User: How do you grip a surface that is mostly charge, with only a few greasy patches to hold? The target is the flagellar FliJ protein from a Candidatus Fermentithermobacillaceae bacterium, and the site runs along two helices and the loop joining them. Acidic and basic side chains crowd around small alanines and a few larger hydrophobic residues. A binder has to cover the greasy spots without burying charges unpaired.
Target sequence: MKKFEFPLERVLEIRRLHKMLAEEKLGEAQRNENAVKSRLNAAREAREEAAREMRSALSGRLDSQLMKSMMRFSESIDNEIFRHTTDLKAKSEITRKAREVAIRRTQEERALEKHRENKLREYMEAFWWEQAKALDEIGADRFLRAKER
The binder is a 70-residue minibinder.
Starting binder sequence: SDLMEEILSLLPPDQRESIEKFFQSIMDYIKKLDEKGKNGNDGIKEFAKSMRRNFPAFKRDLLKSLKKKQ

Predicted complex (target, then binder):
Amino acid sequence: MKKFEFPLERVLEIRRLHKMLAEEKLGEAQRNENAVKSRLNAAREAREEAAREMRSALSGRLDSQLMKSMMRFSESIDNEIFRHTTDLKAKSEITRKAREVAIRRTQEERALEKHRENKLREYMEAFWWEQAKALDEIGADRFLRAKER
Amino acid sequence: SDLMEEILSLLPPDQRESIEKFFQSIMDYIKKLDEKGKNGNDGIKEFAKSMRRNFPAFKRDLLKSLKKKQ
């Protein structure tokens, strides 16, 4: 009985590679997205801290020049938040697309893995059938030889 | 430090405590960002760099404005 050979083994190897490359691209996209999320969260925390301290300072009487300067500083933080929010949307879209590809490659790879599993099962069933048939022939031959004694 | 002390000296006395507290709060937050950034978060490192540029720039602009009133 010949050894098991899967006709689409090379195609399966290529699908495994495509899956692995897609997973690598998704990981890179996720890392980039997470970095922007962390920057955005830090900017939001700074804005909340600045706003809290500004409210405390404004409860007293402040010079109009000082108020303008503090408001410009707060606006610089708001501009950071706007830039990071826009960047996050771009990074999230890249992650979404990379995830769709990774899912597709995984499904393609798994479908062929299942086909290989089915072919291996068919091969094993044929192998055991041949072994059982060979054992029956050995037993019948031994029986016949024993009787000729 | 030197820049903050100069700004405070040009403010009316009743505003100094509030503004000093505001400056200290922002400086403390930047220090907090530095500690978080040491743990390898590139996004926090970059925001900390931005704040280290923007906060001193804000203080210099404020000082310039206060000196014009003198």

Advisor: That is the problem. Every verdict here on binding is a forecast resting on a modelled interface; the structures are computed too, and nothing is measured. The starting design has no reliably placed interface, so at first there are no contacts to reason from. Each variant is compared with the current lead, which for now is the starting design.

User: Take F22R with L33I, both on the binder's second helix. Neither old residue has a dependable contact. What happens?

Advisor: The variant ranks worse, so the current lead stays. The new side chains have no reliable placement either, so contacts can't explain the drop. Arg22 swaps an aromatic ring for a positive charge, which may cost hydrophobic cover, but the two mutations aren't separated.

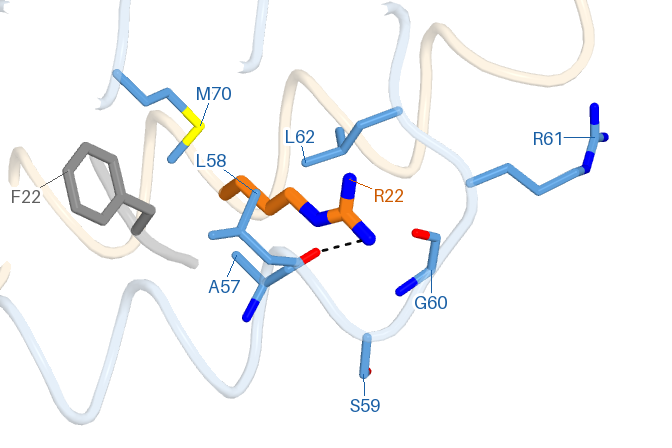
Close-up of F22R, with the old side chain in gray, the new one in orange and target residues such as Leu62 and Met70 in blue. Throughout, dashed lines are the polar contacts of just the one model drawn; a bond that most other predictions lack is treated as absent in the text.

User: Next is L62K, alone, on the binder's third helix. Leu62 also starts with no dependable contact.

Advisor: Computed binding goes down, and the mutation is dropped. The model still gives no trustworthy position for the residue. One inference is that a charged lysine suits this spot less well than a greasy leucine, though no contact confirms it.

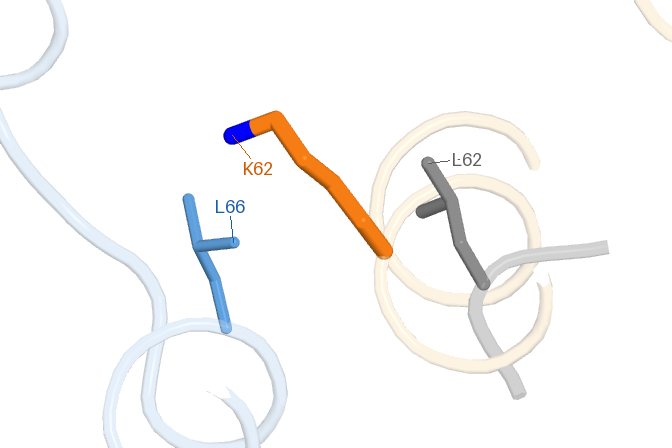
Close-up of L62K beside the target's Leu66, with the old binder laid onto the new pose.

User: What about K21S on helix 2 together with F58H on helix 3? Again, neither original residue is reliably placed.

Advisor: The model sees essentially no difference, and the starting design remains the lead. With no dependable contacts before or after, a flat result says little about either residue. It could even hide two opposing effects.

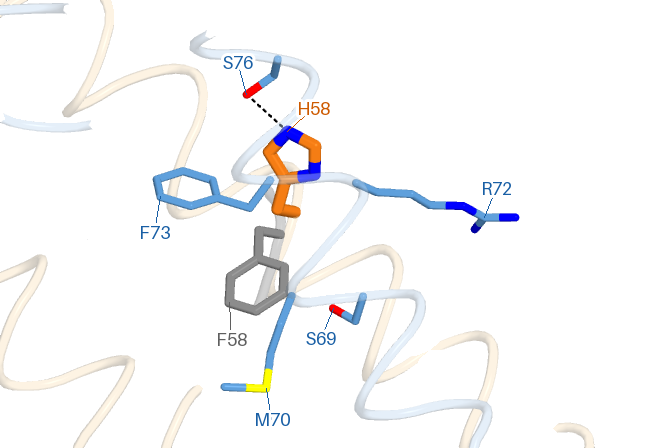
Close-up of F58H, with the target's Ser69, Met70, Arg72, Phe73 and Ser76.

User: Now S18I, a single mutation on helix 2. It replaces a small polar serine, with no dependable contact, by a branched hydrophobic residue.

Advisor: The modelled interaction gets stronger, and S18I is carried forward. Ile18 now packs against the target's Ala57 and Leu62, near the loop between the target's helices. The likely reason is simple: isoleucine offers greasy surface to greasy neighbours, which serine can't do.

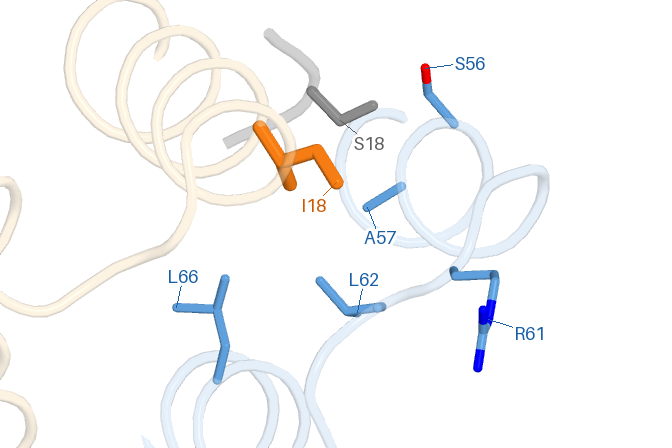
Close-up of S18I, with the target's Ala57, Arg61, Leu62 and Leu66 among the residues drawn.

User: With Ile18 in the lead, there are contacts to discuss. Phe58 on helix 3 now packs on the target's Ser69, Met70 and Phe73. What does F58M do?

Advisor: It is much less likely to bind, by the model, so Phe58 stays. The variant loses its dependable placement altogether, and no new contacts can be read. Methionine is hydrophobic too, so greasiness alone doesn't seem to be enough; the aromatic ring may matter beside Met70 and Phe73.

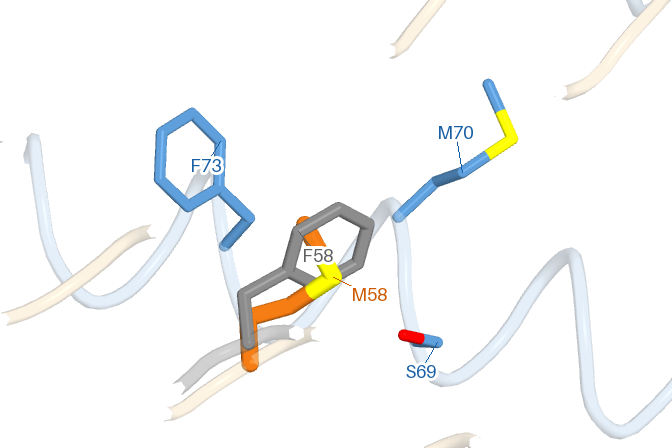
Close-up of F58M, with the target's Ser69, Met70 and Phe73.

User: Next, F22P with S65A. Phe22, on helix 2, packs on the target's Ala50, Glu53, Met70 and Phe73. Ser65, on helix 3, hydrogen-bonds to the target's Gln65.

Advisor: Computed binding drops sharply, and neither mutation is kept. No reliable interface remains. Proline tends to disrupt a helix and also removes the phenylalanine ring, so F22P is a likely contributor. S65A gives up a polar group as well, and the pair can't be untangled.

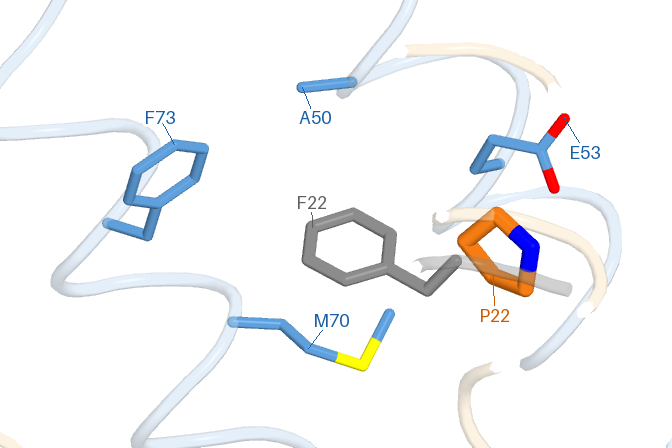
Close-up of F22P, the variant laid onto the earlier design's pose, with the target's Ala50, Glu53, Met70 and Phe73.

User: And N41D with F47M? Asn41 sits in the loop before helix 3 and hydrogen-bonds to the target's Ser38. Phe47, on helix 3, packs on the target's Arg39, Ala42, Ala43, Ala46 and Glu80.

Advisor: This variant ranks far worse, and the lead is unchanged. The interface is no longer dependably placed. Phe47 covers a run of small alanines, and the thinner methionine may cover them less fully. That is only a suspicion, because N41D changes at the same time.

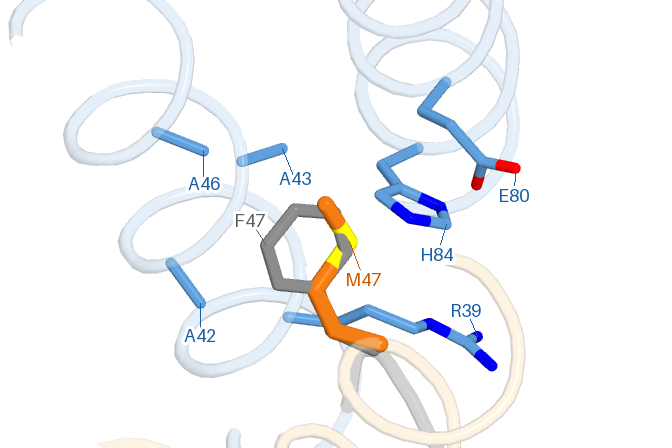
Close-up of F47M, with the target's Arg39, Ala42, Ala43, Ala46 and Glu80 among the residues drawn.

User: Let's try K21H with L62V. Lys21 just brushes the target's Glu53 and Ser56, while Leu62 packs on the target's Leu66.

Advisor: The predicted loss is large, so both original residues stay. Neither replacement has a contact that can be trusted. Valine is smaller than leucine and could fill less space against Leu66, while histidine usually carries less positive charge than lysine near Glu53. The model doesn't say which matters more.

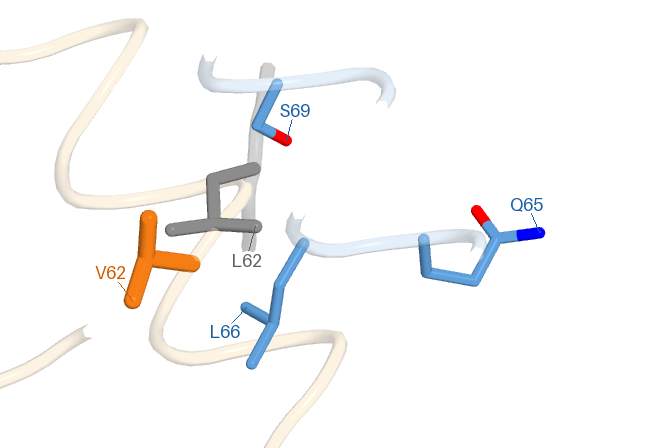
Close-up of L62V, with the target's Gln65, Leu66 and Ser69.

User: E46Q comes with K69W, both on helix 3. Glu46 lies against the target's Arg39, and Lys69 against its Gln65.

Advisor: The modelled interaction gets much weaker, and the lead holds. The placement is lost, so the contacts don't show why. Glutamine has no negative charge to offer Arg39, which may hurt, but K69W is an equally open suspect.

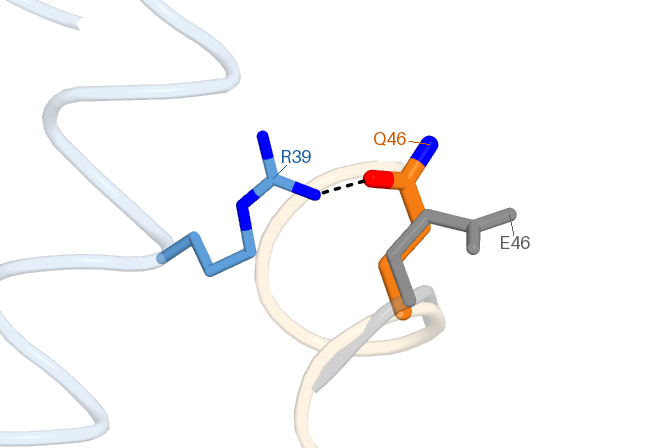
Close-up of E46Q beside the target's Arg39.

User: Here is another pair, I19H on helix 2 and K69E on helix 3. Ile19 packs on the target's Leu66, and Lys69 still rests on its Gln65.

Advisor: Again the variant is far less likely to bind, by the model, and nothing is carried forward. No steady contacts survive. Histidine is more polar than isoleucine, a doubtful partner for Leu66. K69E also reverses a charge, so the blame can't be assigned.

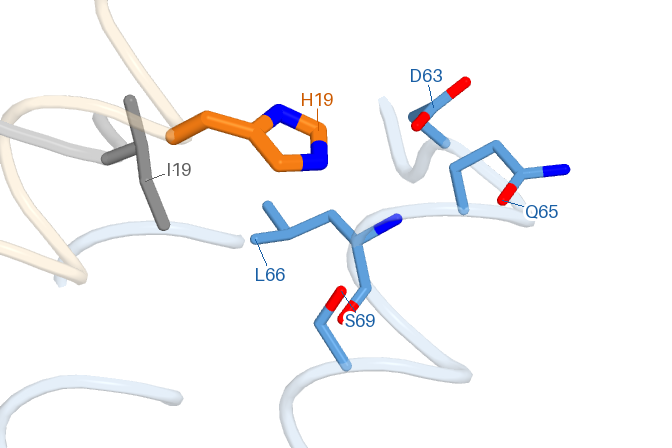
Close-up of I19H, with the target's Asp63, Gln65, Leu66 and Ser69.

User: Now I44T with N54K, both on helix 3. Ile44 packs on the target's Ser38, and Asn54 has only slight contact with its Phe73 and Glu80.

Advisor: Computed binding goes up by a large margin, and both mutations join the lead. Lys54 packs on Phe73 and Glu80 and forms a salt bridge with Glu80. Thr44 keeps only light contact with Ser38 and Arg39. Elsewhere, Ser25 gains a hydrogen bond to the target's Glu53 and Met51 packs on its Ile77, while Phe47 loses its packing on Arg39 and Ser65 its hydrogen bond to Gln65. Pairing lysine with an acidic residue is the plausible source of the gain, but I44T is not tested apart from it.

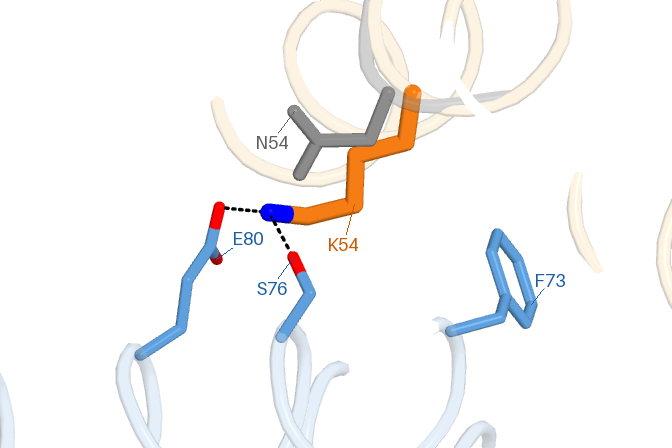
Close-up of N54K, with the target's Phe73, Ser76 and Glu80.

User: Back to position 18: I18G, alone. Ile18 packs on the target's Ala57 and Leu62.

Advisor: This one ranks far worse, and Ile18 stays. Gly18 merely grazes Ala57 and no longer reaches Leu62. Gln15 does pick up packing on the target's Arg61, but that doesn't rescue the ranking. The lost hydrophobic side chain is the likely cause, and glycine also tends to loosen a helix.

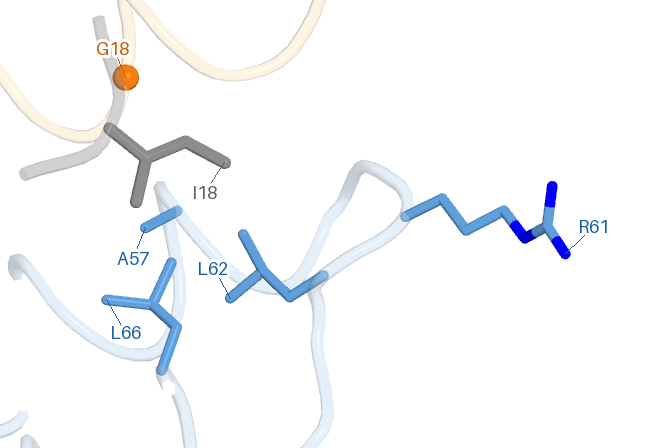
Close-up of I18G, with the target's Ala57, Arg61, Leu62 and Leu66.

User: D14E on helix 2 is paired with N41D in the loop. Asp14 lightly touches the target's Arg61, and Asn41 hydrogen-bonds to its Ser38.

Advisor: The ranking hardly moves, so the lead stays as it is. Asp41 keeps the hydrogen bond to Ser38, while Glu14 makes no lasting contact with the target. Since both residues at position 41 can hold that bond, the swap may simply be neutral here, and the faint contact at 14 seems to count for little.

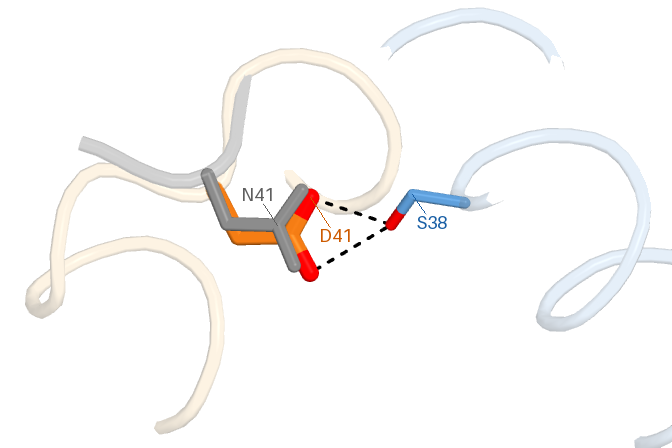
Close-up of N41D beside the target's Ser38.

User: L33F, alone on helix 2, puts a large ring where Leu33 only skims the target's Ala42. Does the extra surface help?

Advisor: No. The modelled interaction gets much weaker, and Leu33 is retained. Phe33 does pack on Ala42, Glu45 and Ala46, and Lys32 forms a salt bridge with Glu45. But Tyr29 shifts to packing on Glu49, losing its hydrogen bonds to the Ala42 backbone and to Glu45, and Ser25 loses its bond to Glu53. The bulkier ring probably gains its own contacts at the neighbours' expense.

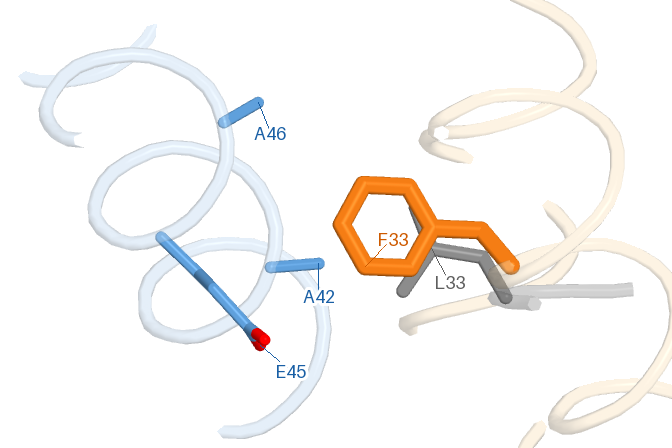
Close-up of L33F, with the target's Ala42, Glu45 and Ala46.

User: Next, N41D returns, now with S50R on helix 3. Asn41 bonds to the target's Ser38, and Ser50 hydrogen-bonds to its Glu80.

Advisor: The pair ranks worse and is set aside. Asp41 again keeps its bond to Ser38, and Arg50 forms a salt bridge with Glu80. However, Lys54 loses its packing on Phe73, and Asp61 its salt bridge with the target's Arg72. Lys54 already pairs with Glu80, so a second positive residue there may be redundant and crowding.

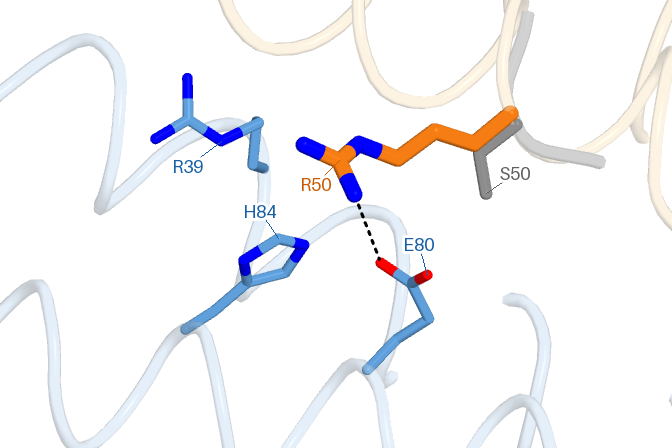
Close-up of S50R, with the target's Arg39, Glu80 and His84.

User: That salt bridge between Asp61, on helix 3, and the target's Arg72 can be tested directly with D61N.

Advisor: The prediction is practically unchanged, and Asp61 remains in the lead. Asn61 has no lasting contact with the target, so the salt bridge is gone at almost no computed cost. An exposed charge pair may add little, since both partners give up water to form it.

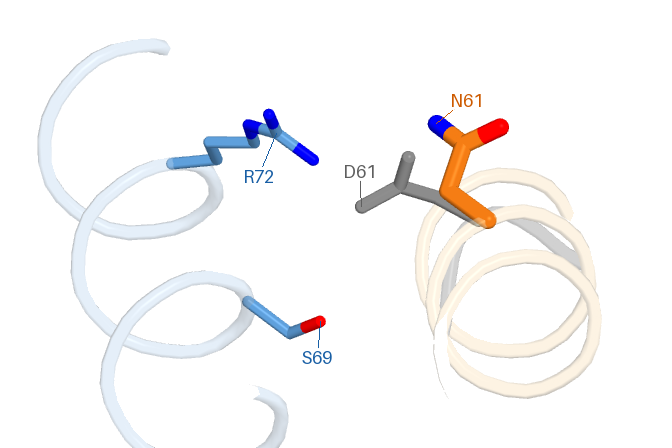
Close-up of D61N, with the target's Ser69 and Arg72.

User: S25E is another single mutation, on helix 2. Ser25 packs on the target's Glu53 and hydrogen-bonds to it.

Advisor: Computed binding falls steeply, and Ser25 is kept. Glu25 still packs on Glu53, but its negative charge now sits close to both Glu49 and Glu53. Repulsion between like charges is the natural explanation, along with the lost hydrogen bond.

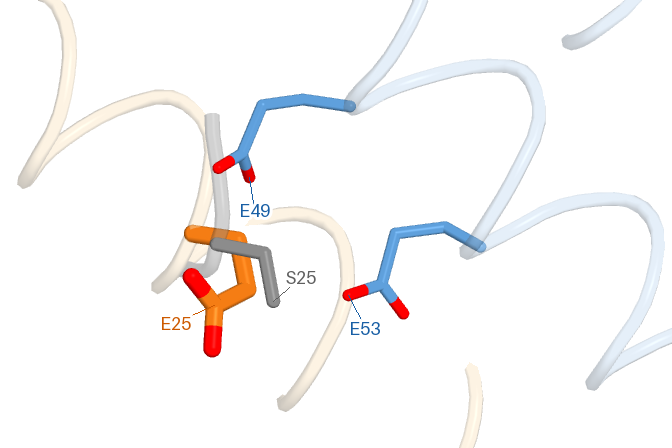
Close-up of S25E, with the target's Glu49 and Glu53.

User: Now K21S comes back, paired with S65I. In the current lead, Lys21 packs on the target's Glu53. Ser65 packs on its Gln65 and hydrogen-bonds to its Arg72.

Advisor: The variant is more likely to bind, by the model, and both mutations are carried forward. Ser21 hydrogen-bonds to Glu53, and Ile65 packs on Gln65 and Leu66. Ile18 adds packing on Gly60, and Lys54 on Ile77. Ile19 moves from Leu66 to Leu62, while Ser25 loses its bond to Glu53 and Met51 its packing on Ile77. Greasy contact between Ile65 and Leu66 is a reasonable explanation, but the two mutations arrive together, so the credit stays shared.

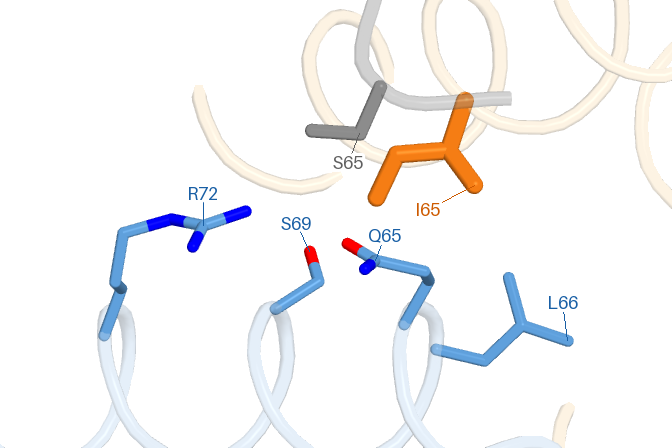
Close-up of S65I, with the target's Gln65, Leu66, Ser69 and Arg72.

User: And I26L with L33F, both on helix 2? Ile26 packs on the target's Phe73, and Leu33 still only skims Ala42.

Advisor: This pair ranks worse, so the lead stands. Leu26 packs on Glu49 as well as Phe73, and Phe33 on Ala42 and Glu45. Ser25, Thr44 and Met51 also gain contacts. Against that, Tyr29 loses its hydrogen bond to the Ala42 backbone, Lys36 its salt bridge with Glu45, and Lys54 its packing on Ile77. Phe33 again comes with a disturbed Tyr29, so crowding is a fair guess, though I26L may contribute.

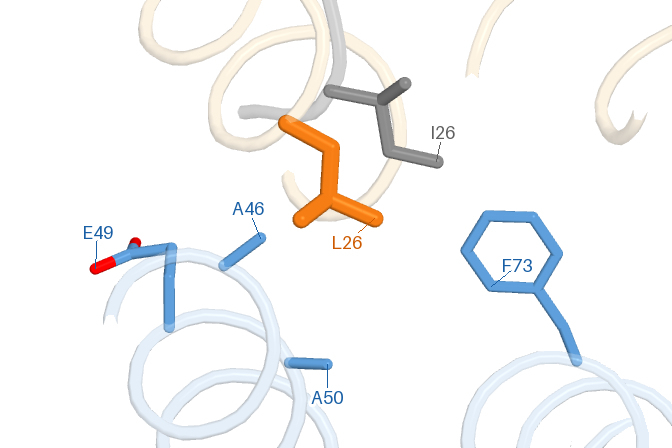
Close-up of I26L, with the target's Ala46, Glu49, Ala50 and Phe73.

User: So which design comes out on top?

Advisor: The best is the lead from the K21S and S65I variant. It carries S18I, K21S, I44T, N54K and S65I, and it ranks far better than the starting design, now with a clearly placed modelled interface.
Final binder sequence: SDLMEEILSLLPPDQREIIESFFQSIMDYIKKLDEKGKNGNDGTKEFAKSMRRKFPAFKRDLLKILKKKQ

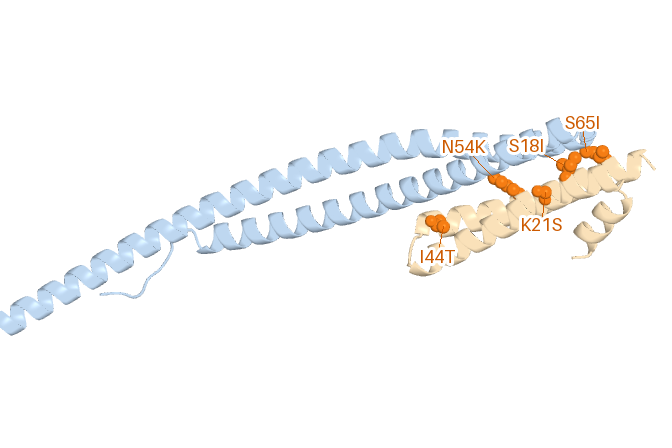
The whole final complex, with the target in pale blue, the binder in pale orange and the side chains that differ from the start as orange spheres.

User: What does this target want from a binder?

Advisor: The predictions favour a hydrophobic core laid across two helices, with polar groups and charges matched around it. On helix 2, Phe22 covers the target's Ala50, Met70 and Phe73. On helix 3, Phe47 lies over the alanines at 42, 43 and 46, and Phe58 sits against Met70 and Phe73. Keep these rings: F58M alone is costly once the interface is placed, while the evidence at 22 and 47 comes from paired mutations.

Near the target's loop, position 18 wants a greasy side chain, since isoleucine ranks above both serine and glycine. Leucine at 62 also looks worth keeping, and isoleucine at 65 fits the target's Leu66, though its gain is shared with K21S.

Around the core, match the charge. The target's Glu49 and Glu53 favour small hydrogen-bonding residues such as Ser21 and Ser25, and S25E shows the predicted price of adding a negative charge there. Lys54 suits Glu80, although its benefit is tied to I44T. Not every polar contact matters equally: D61N barely changes the prediction, and Asn41 and Asp41 both hold the bond to Ser38.

Finally, avoid bulk at position 33. Phenylalanine gains contacts there in both variants that carry it, yet both rank worse, with Tyr29's hydrogen bonding disturbed each time. By the model, a new contact helps only if its neighbours can keep theirs.